The target was a flavodoxin-like domain-containing protein from Pseudomonadota.

Target sequence: MATKLKNLLIVHHSRSGTVHRMAEAVIAGASICENIHLETLNPLHASIKAVKKADAIIIGTPENFGYMSGAVKFFFEEIYYECLDSSRGLPYALFVAAGNDGNGAVSSIERIIKGLGWKAVAEPIISRDGITENTLENCRELGMTLSEGLELGLY

Starting minibinder: MSELERLRERAARSPEARRAVLVELVVRAEREPELRRAILRLLMELAREAMASGDEESVDVARYAHLRYQGGEVTESQERGRRKFERLVARQ

Backbone model:
């Protein structure tokens, strides 16, 4: 039986630093499952089409001034009203790089997501003390587990 | 033989045993955080086996167990599994 692959969308914009390292780990984990279509998206080049076809989305951001990054905020501004009705129930997860807490970035994103009606499928991964092997392993596990969950229809 | 290997063997005996093991995995993860990754791997293995065998009752339980394990939100697709999971916990 030929089946259409589920689409996993990963949104992040960092080219270096903690978020970049976390994103690489998430992507590496998600890539282990070959039965899903994996797409990465720079939030500054927001794509309504990519969001509409996504079966799950993972969003990565640094915590800047207690909020999500400006790039991630721009992404939401671009896709919100176009995806509001079509994306209700979209499974999502977050990863955040904080030097301290990370909760401000998470809560700022969750406020928007409440309006969109997306559904959390994992606790946010927050890096509070820079890059550790445990943080990278958690990110790899997130990517692998979400892609497996999509493949198996657990969401 | 490790405790997780014993659980894997028990889960293979029947669909009922599979569901009981799924519940036990979530309970253990809450008590033994050092085993969480190994527990998640076994949970996903059992979910895959339930899907492959057409064991829809175990799929319902696995769907909820996975969500609870990950700290996600309960949606309509997991409500059947939540009820079944909670009954299994109550029966011990």

All structures and binding effects described here were computed rather than measured, and may be mistaken.

The first step, H66F in the binder's helix 4, had a predicted effect unfavorable for binding. Histidine had lain against target L154 and Y155 and hydrogen-bonded to Y155. Phenylalanine also reached T145 and G149 but could not make that bond, and binder R41 lost its salt bridge to target E148. These polar losses may have outweighed the wider contact. The starting design remained the reference.

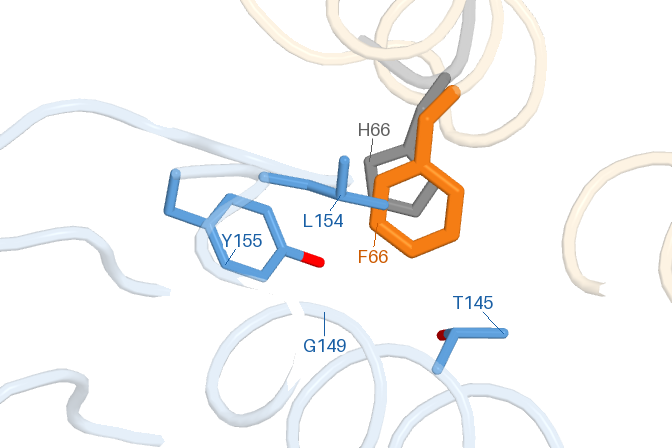
H66F beside target T145, G149, L154 and Y155, with the old side chain gray, the new one orange and target residues blue. Throughout, dashed lines are the polar contacts of just the one model drawn; the text goes by what most predictions agree on, which may be fewer bonds.

With the loop replacements G71E and Q78R, binding was predicted to be far poorer. G71 had only grazed target A122 and E123, and Q78 had been at the fringe of L154 and Y155. The variant could not be placed reliably on the target, so its contacts offered no explanation. Both replacements were dropped.

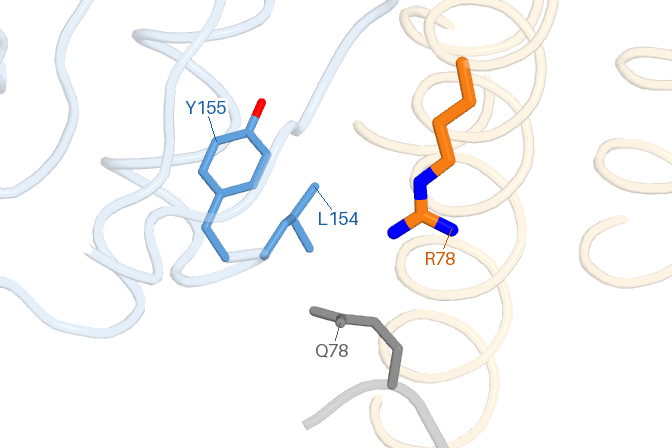
Q78R near target L154 and Y155, with the variant laid onto the earlier design's pose.

V23A, in helix 2, was computed to be favorable. Neither valine nor alanine touched the target consistently, so the smaller side chain presumably acted by letting the helices settle differently. Binder M51 gained contact with target L154, L67 met V121, and Q70 formed a hydrogen bond to Y155, while L40 left T145 and M44 left L154. This variant became the reference.

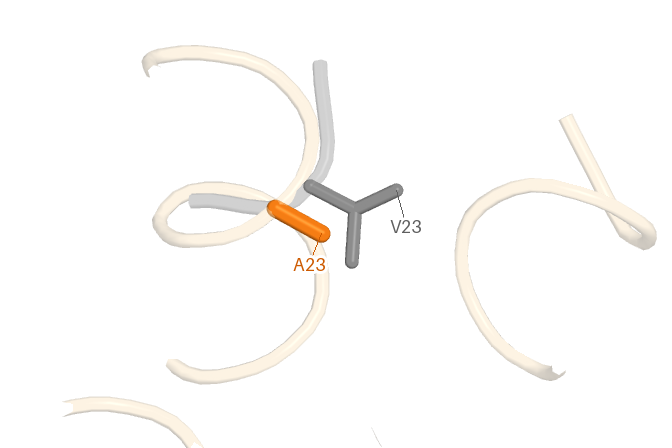
V23A, with no target residue close enough to be drawn.

Adding A50M and H66F left the design a stronger predicted binder. Position 50, in helix 3, had no lasting target contact before or after. H66 in this reference touched target T145, L154 and Y155 without a hydrogen bond, so phenylalanine may now have had less to lose, and it added G149. Binder L40 regained target T145, M51 reached G153 and L67 reached K119, while Q70 stopped resting against T145. The credit could not be divided, and both replacements joined V23A in the reference.

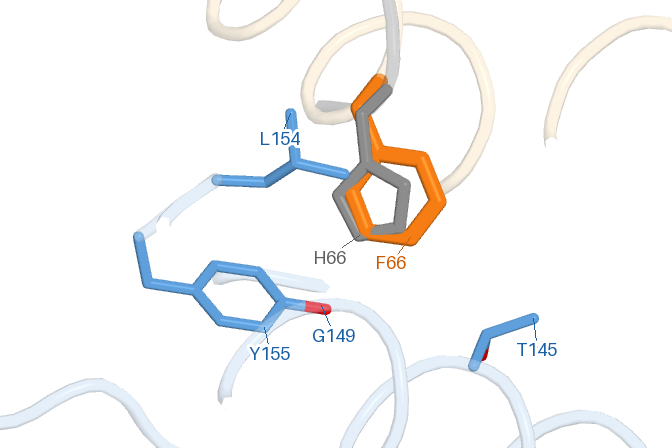
H66F among target T145, G149, L154 and Y155.

Predicted affinity after R37Y and R48E, both in helix 3, turned out lower. Binder R37 had hydrogen-bonded to target N134 and N138, lain along E137 and formed a salt bridge with E141, whereas tyrosine merely brushed M144. Glutamate at 48 kept the contact with target L152 but lost the salt bridge to E151. Removing positive charge opposite this acidic surface was a plausible cause, and the pair was discarded.

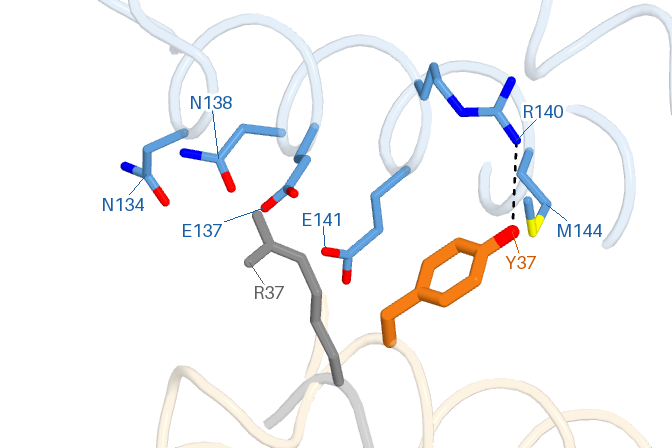
R37Y with target N134, E137, N138, R140, E141 and M144.

The L67W variant, altered in helix 4, was expected to lose affinity. Tryptophan kept leucine's contacts with target K119 and V121 and added Y155. The extra contact did not explain the loss, though the large ring may have fitted the space less comfortably. Leucine stayed.

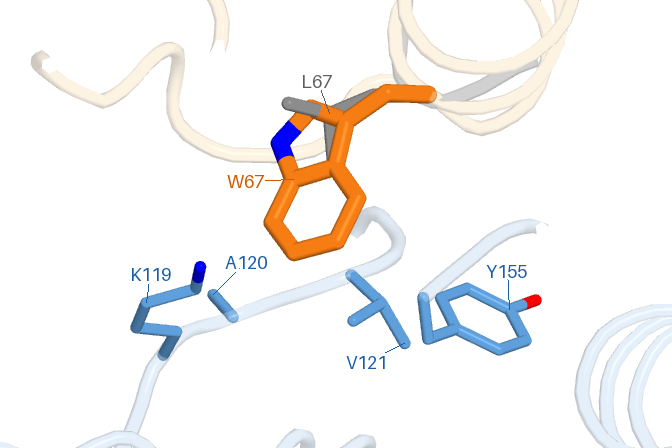
L67W beside target K119, A120, V121 and Y155.

For the loop replacement E73K, the modelled effect was about neutral. Both residues rested against target A120 and made a backbone-to-backbone hydrogen bond with it, which probably explained why reversing the charge mattered so little. Binder L67 lost touch with target K119. The reference kept E73.

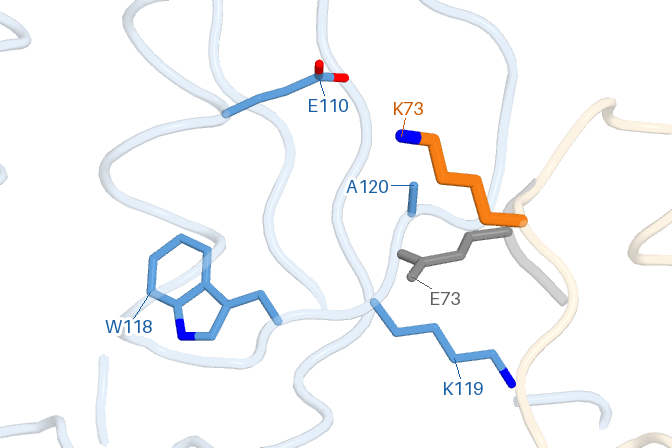
E73K near target E110, W118, K119 and A120.

When L67F and E73Q were made together, predicted binding was poorer. Glutamine preserved the interactions of position 73 with target A120, while phenylalanine, like tryptophan, added Y155 to K119 and V121. The earlier steps made the ring at 67 the likelier cause, although it was not tested alone. Neither replacement was kept.

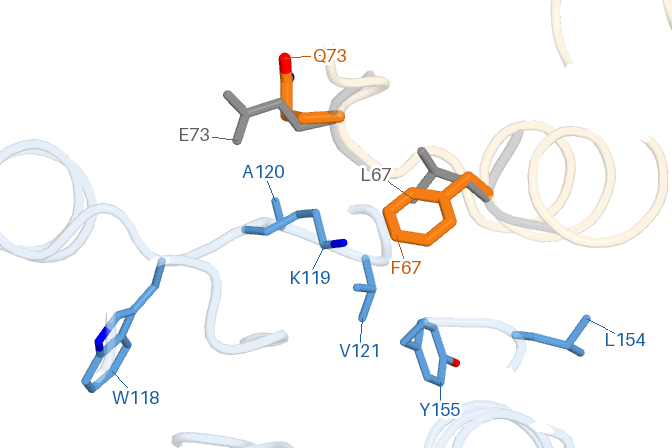
L67F and E73Q with target W118, K119, A120, V121, L154 and Y155.

R37W was modelled as unfavorable against the target. Tryptophan lay across target E137, E141 and M144, but the hydrogen bonds to N134 and N138 and the salt bridge to E141 were gone. Binder Y69 and Q70 gained contacts, while M51 and L67 each gave some ground. Broad ring contact apparently could not substitute for arginine's polar bonds, and R37 was retained.

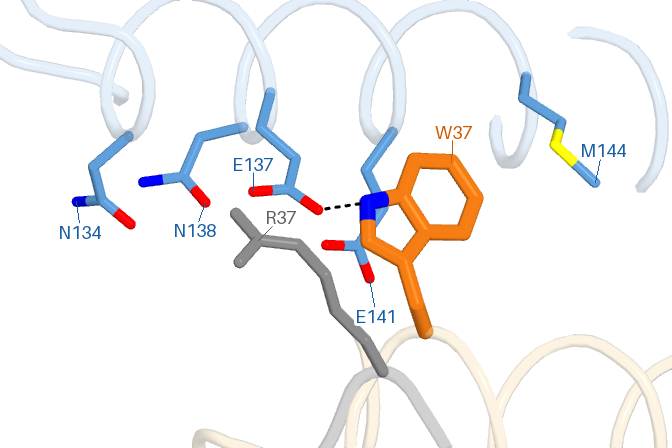
R37W facing target N134, E137, N138, E141 and M144.

R48W with F66Y left a much weaker binder in the prediction, and no dependable bound arrangement emerged. Tryptophan could not supply the salt bridge from binder R48 to target E151, and tyrosine added a hydroxyl where F66 had sat among T145, G149, L154 and Y155. Either could have been responsible, and the reference was unchanged.

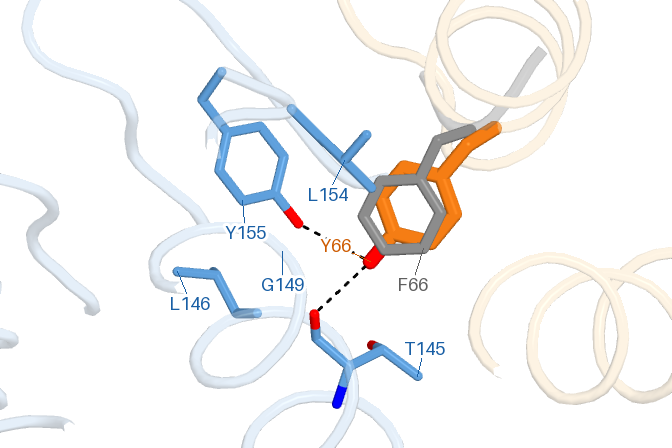
F66Y among target T145, L146, G149, L154 and Y155.

Computed affinity following R37N was far lower. The binder shifted on the target, and the short, neutral asparagine abandoned N134, E137, N138 and E141 to touch E123 and hydrogen-bond to its backbone. Binder R36 found target A120 and E123, but L40 lost E141, M51 lost G153 and R48 lost its salt bridge to E151. This suggested that R37 helped hold helix 3 in register. The replacement was rejected.

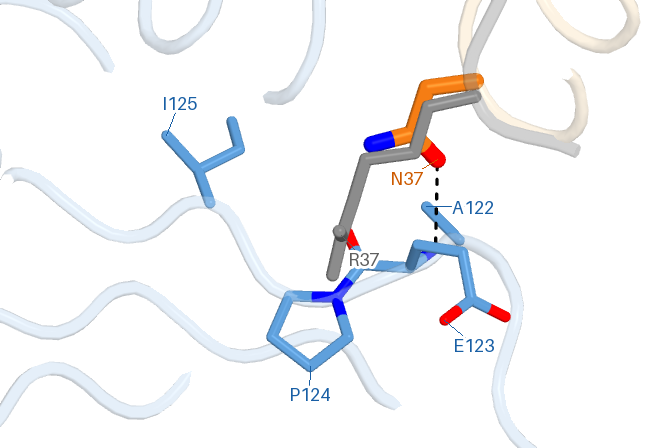
R37N near target A122, E123, P124 and I125, with the old binder laid onto the new pose.

The variant carrying A62R and G71A was expected to lose much of its affinity. Binder A62, in helix 4, had only skimmed target L154, and G71 had skimmed A122 and E123. No trustworthy pose was obtained, so the cause stayed open, although this was another poor result involving G71. Both replacements were set aside.

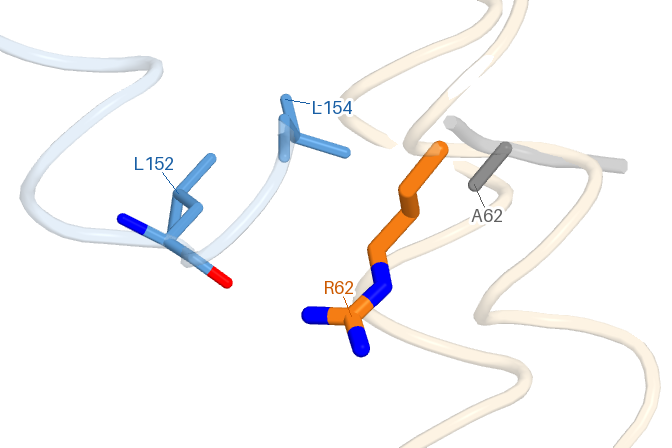
A62R near target L152 and L154, with the variant laid onto the earlier design's pose.

The next step, G72N, had a strongly unfavorable predicted effect. This loop glycine had made only glancing contact with target A120, V121 and A122. Asparagine touched V121 and hydrogen-bonded to its backbone, but binder Q70 lost both its contact with A122 and its backbone hydrogen bond to E123, and L67 lost K119. The added side chain seemed to disturb the loop's fit, so glycine stayed.

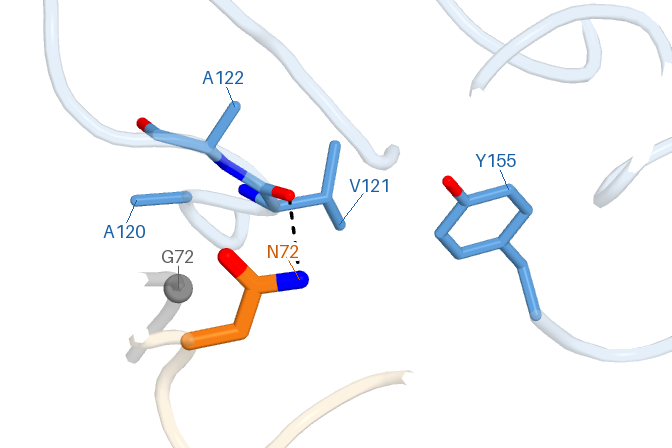
G72N beside target A120, V121, A122 and Y155.

With R37S and L67F, binding looked likely to be far poorer. Serine hydrogen-bonded to target E137 but lacked arginine's bonds to N134, N138 and E141. Phenylalanine again added Y155, and binder M51 lost target G153. Both positions had fared badly in earlier steps, so both may have contributed. The reference stood.

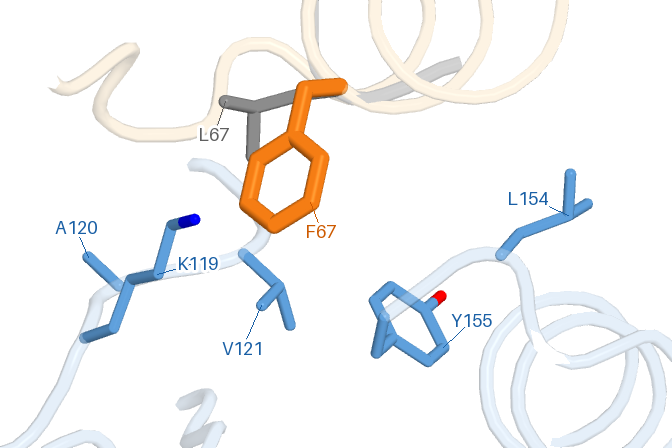
L67F with target K119, A120, V121, L154 and Y155.

M44I with F66M was computed to have little effect. Isoleucine, in helix 3, leaned on target E148 as methionine had. Methionine at 66 held only L154, giving up T145, G149 and Y155. The ring's wider coverage therefore seemed dispensable, unless M44I made up for it. The pair was not carried forward.

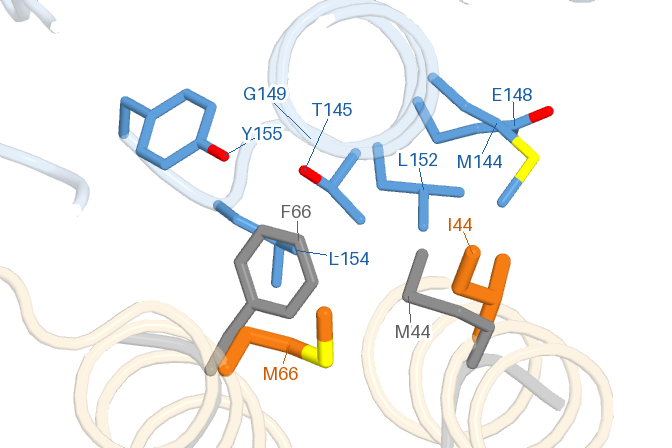
F66M and M44I with target M144, T145, E148, G149, L152, L154 and Y155.

R48K with L67W left a far weaker predicted binder. Lysine still touched target L152 but, despite its positive charge, made no salt bridge to E151. Tryptophan contacted K119, A120, V121 and Y155. The drop exceeded that for L67W alone, suggesting that arginine's longer reach mattered at 48. Neither replacement was adopted.

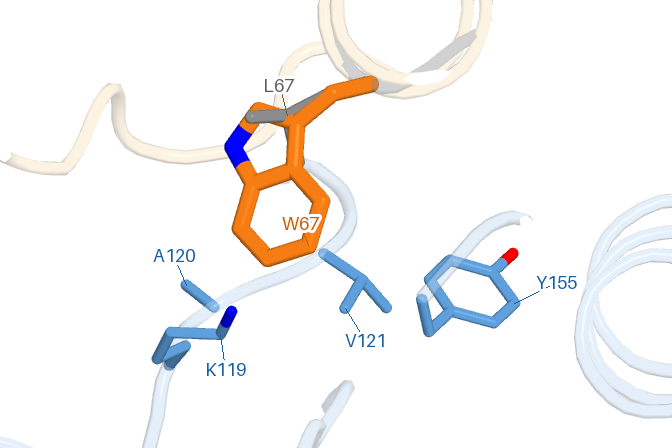
L67W against target K119, A120, V121 and Y155.

The best design overall carried V23A, A50M and H66F. It was predicted to bind far better than the starting design, with a confidently modelled interface.

Final sequence: MSELERLRERAARSPEARRAVLAELVVRAEREPELRRAILRLLMELAREMMASGDEESVDVARYAFLRYQGGEVTESQERGRRKFERLVARQ

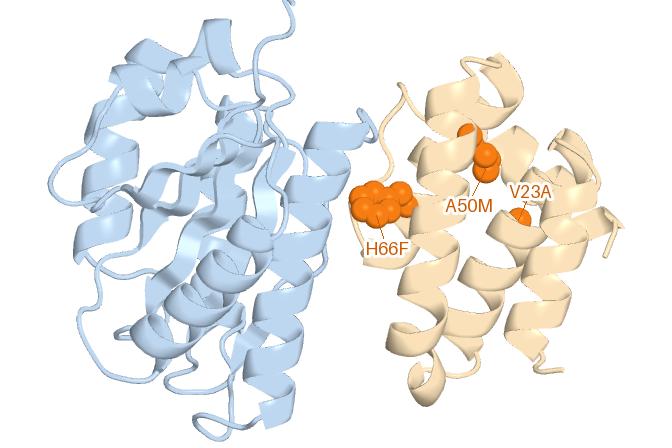
The whole final complex, with the target pale blue, the binder pale orange and the side chains that differ from the start as orange spheres.

Against this target, the predictions favored positive charge along the acidic helix. Binder R37 bonded to target N134, N138 and E141, R36 also paired with E141, and R48 paired with E151. Every variant that replaced R37 or R48 fared worse, although R48 was never changed alone. Between them, the nonpolar L40 and M44 covered target E141, M144, T145 and E148.

Around target L154 and Y155, the models favored hydrophobic side chains at binder 51 and 66, alongside hydrogen bonds from R63 to the G153 backbone and from Q70 to T145 and Y155. Phenylalanine at 66 depended on its background, and methionine was tolerated there together with M44I. Position 67 did best as leucine, with aromatic rings disfavored despite their extra contacts.

Along target K119 to E123, the predictions favored preserving the backbone hydrogen bonds from binder Q70 and E73. The charge at 73 mattered little, but glycine was best left at 72 and probably at 71. Away from the interface, the smaller alanine at 23 was favored, apparently through its effect on how the contacting residues sat.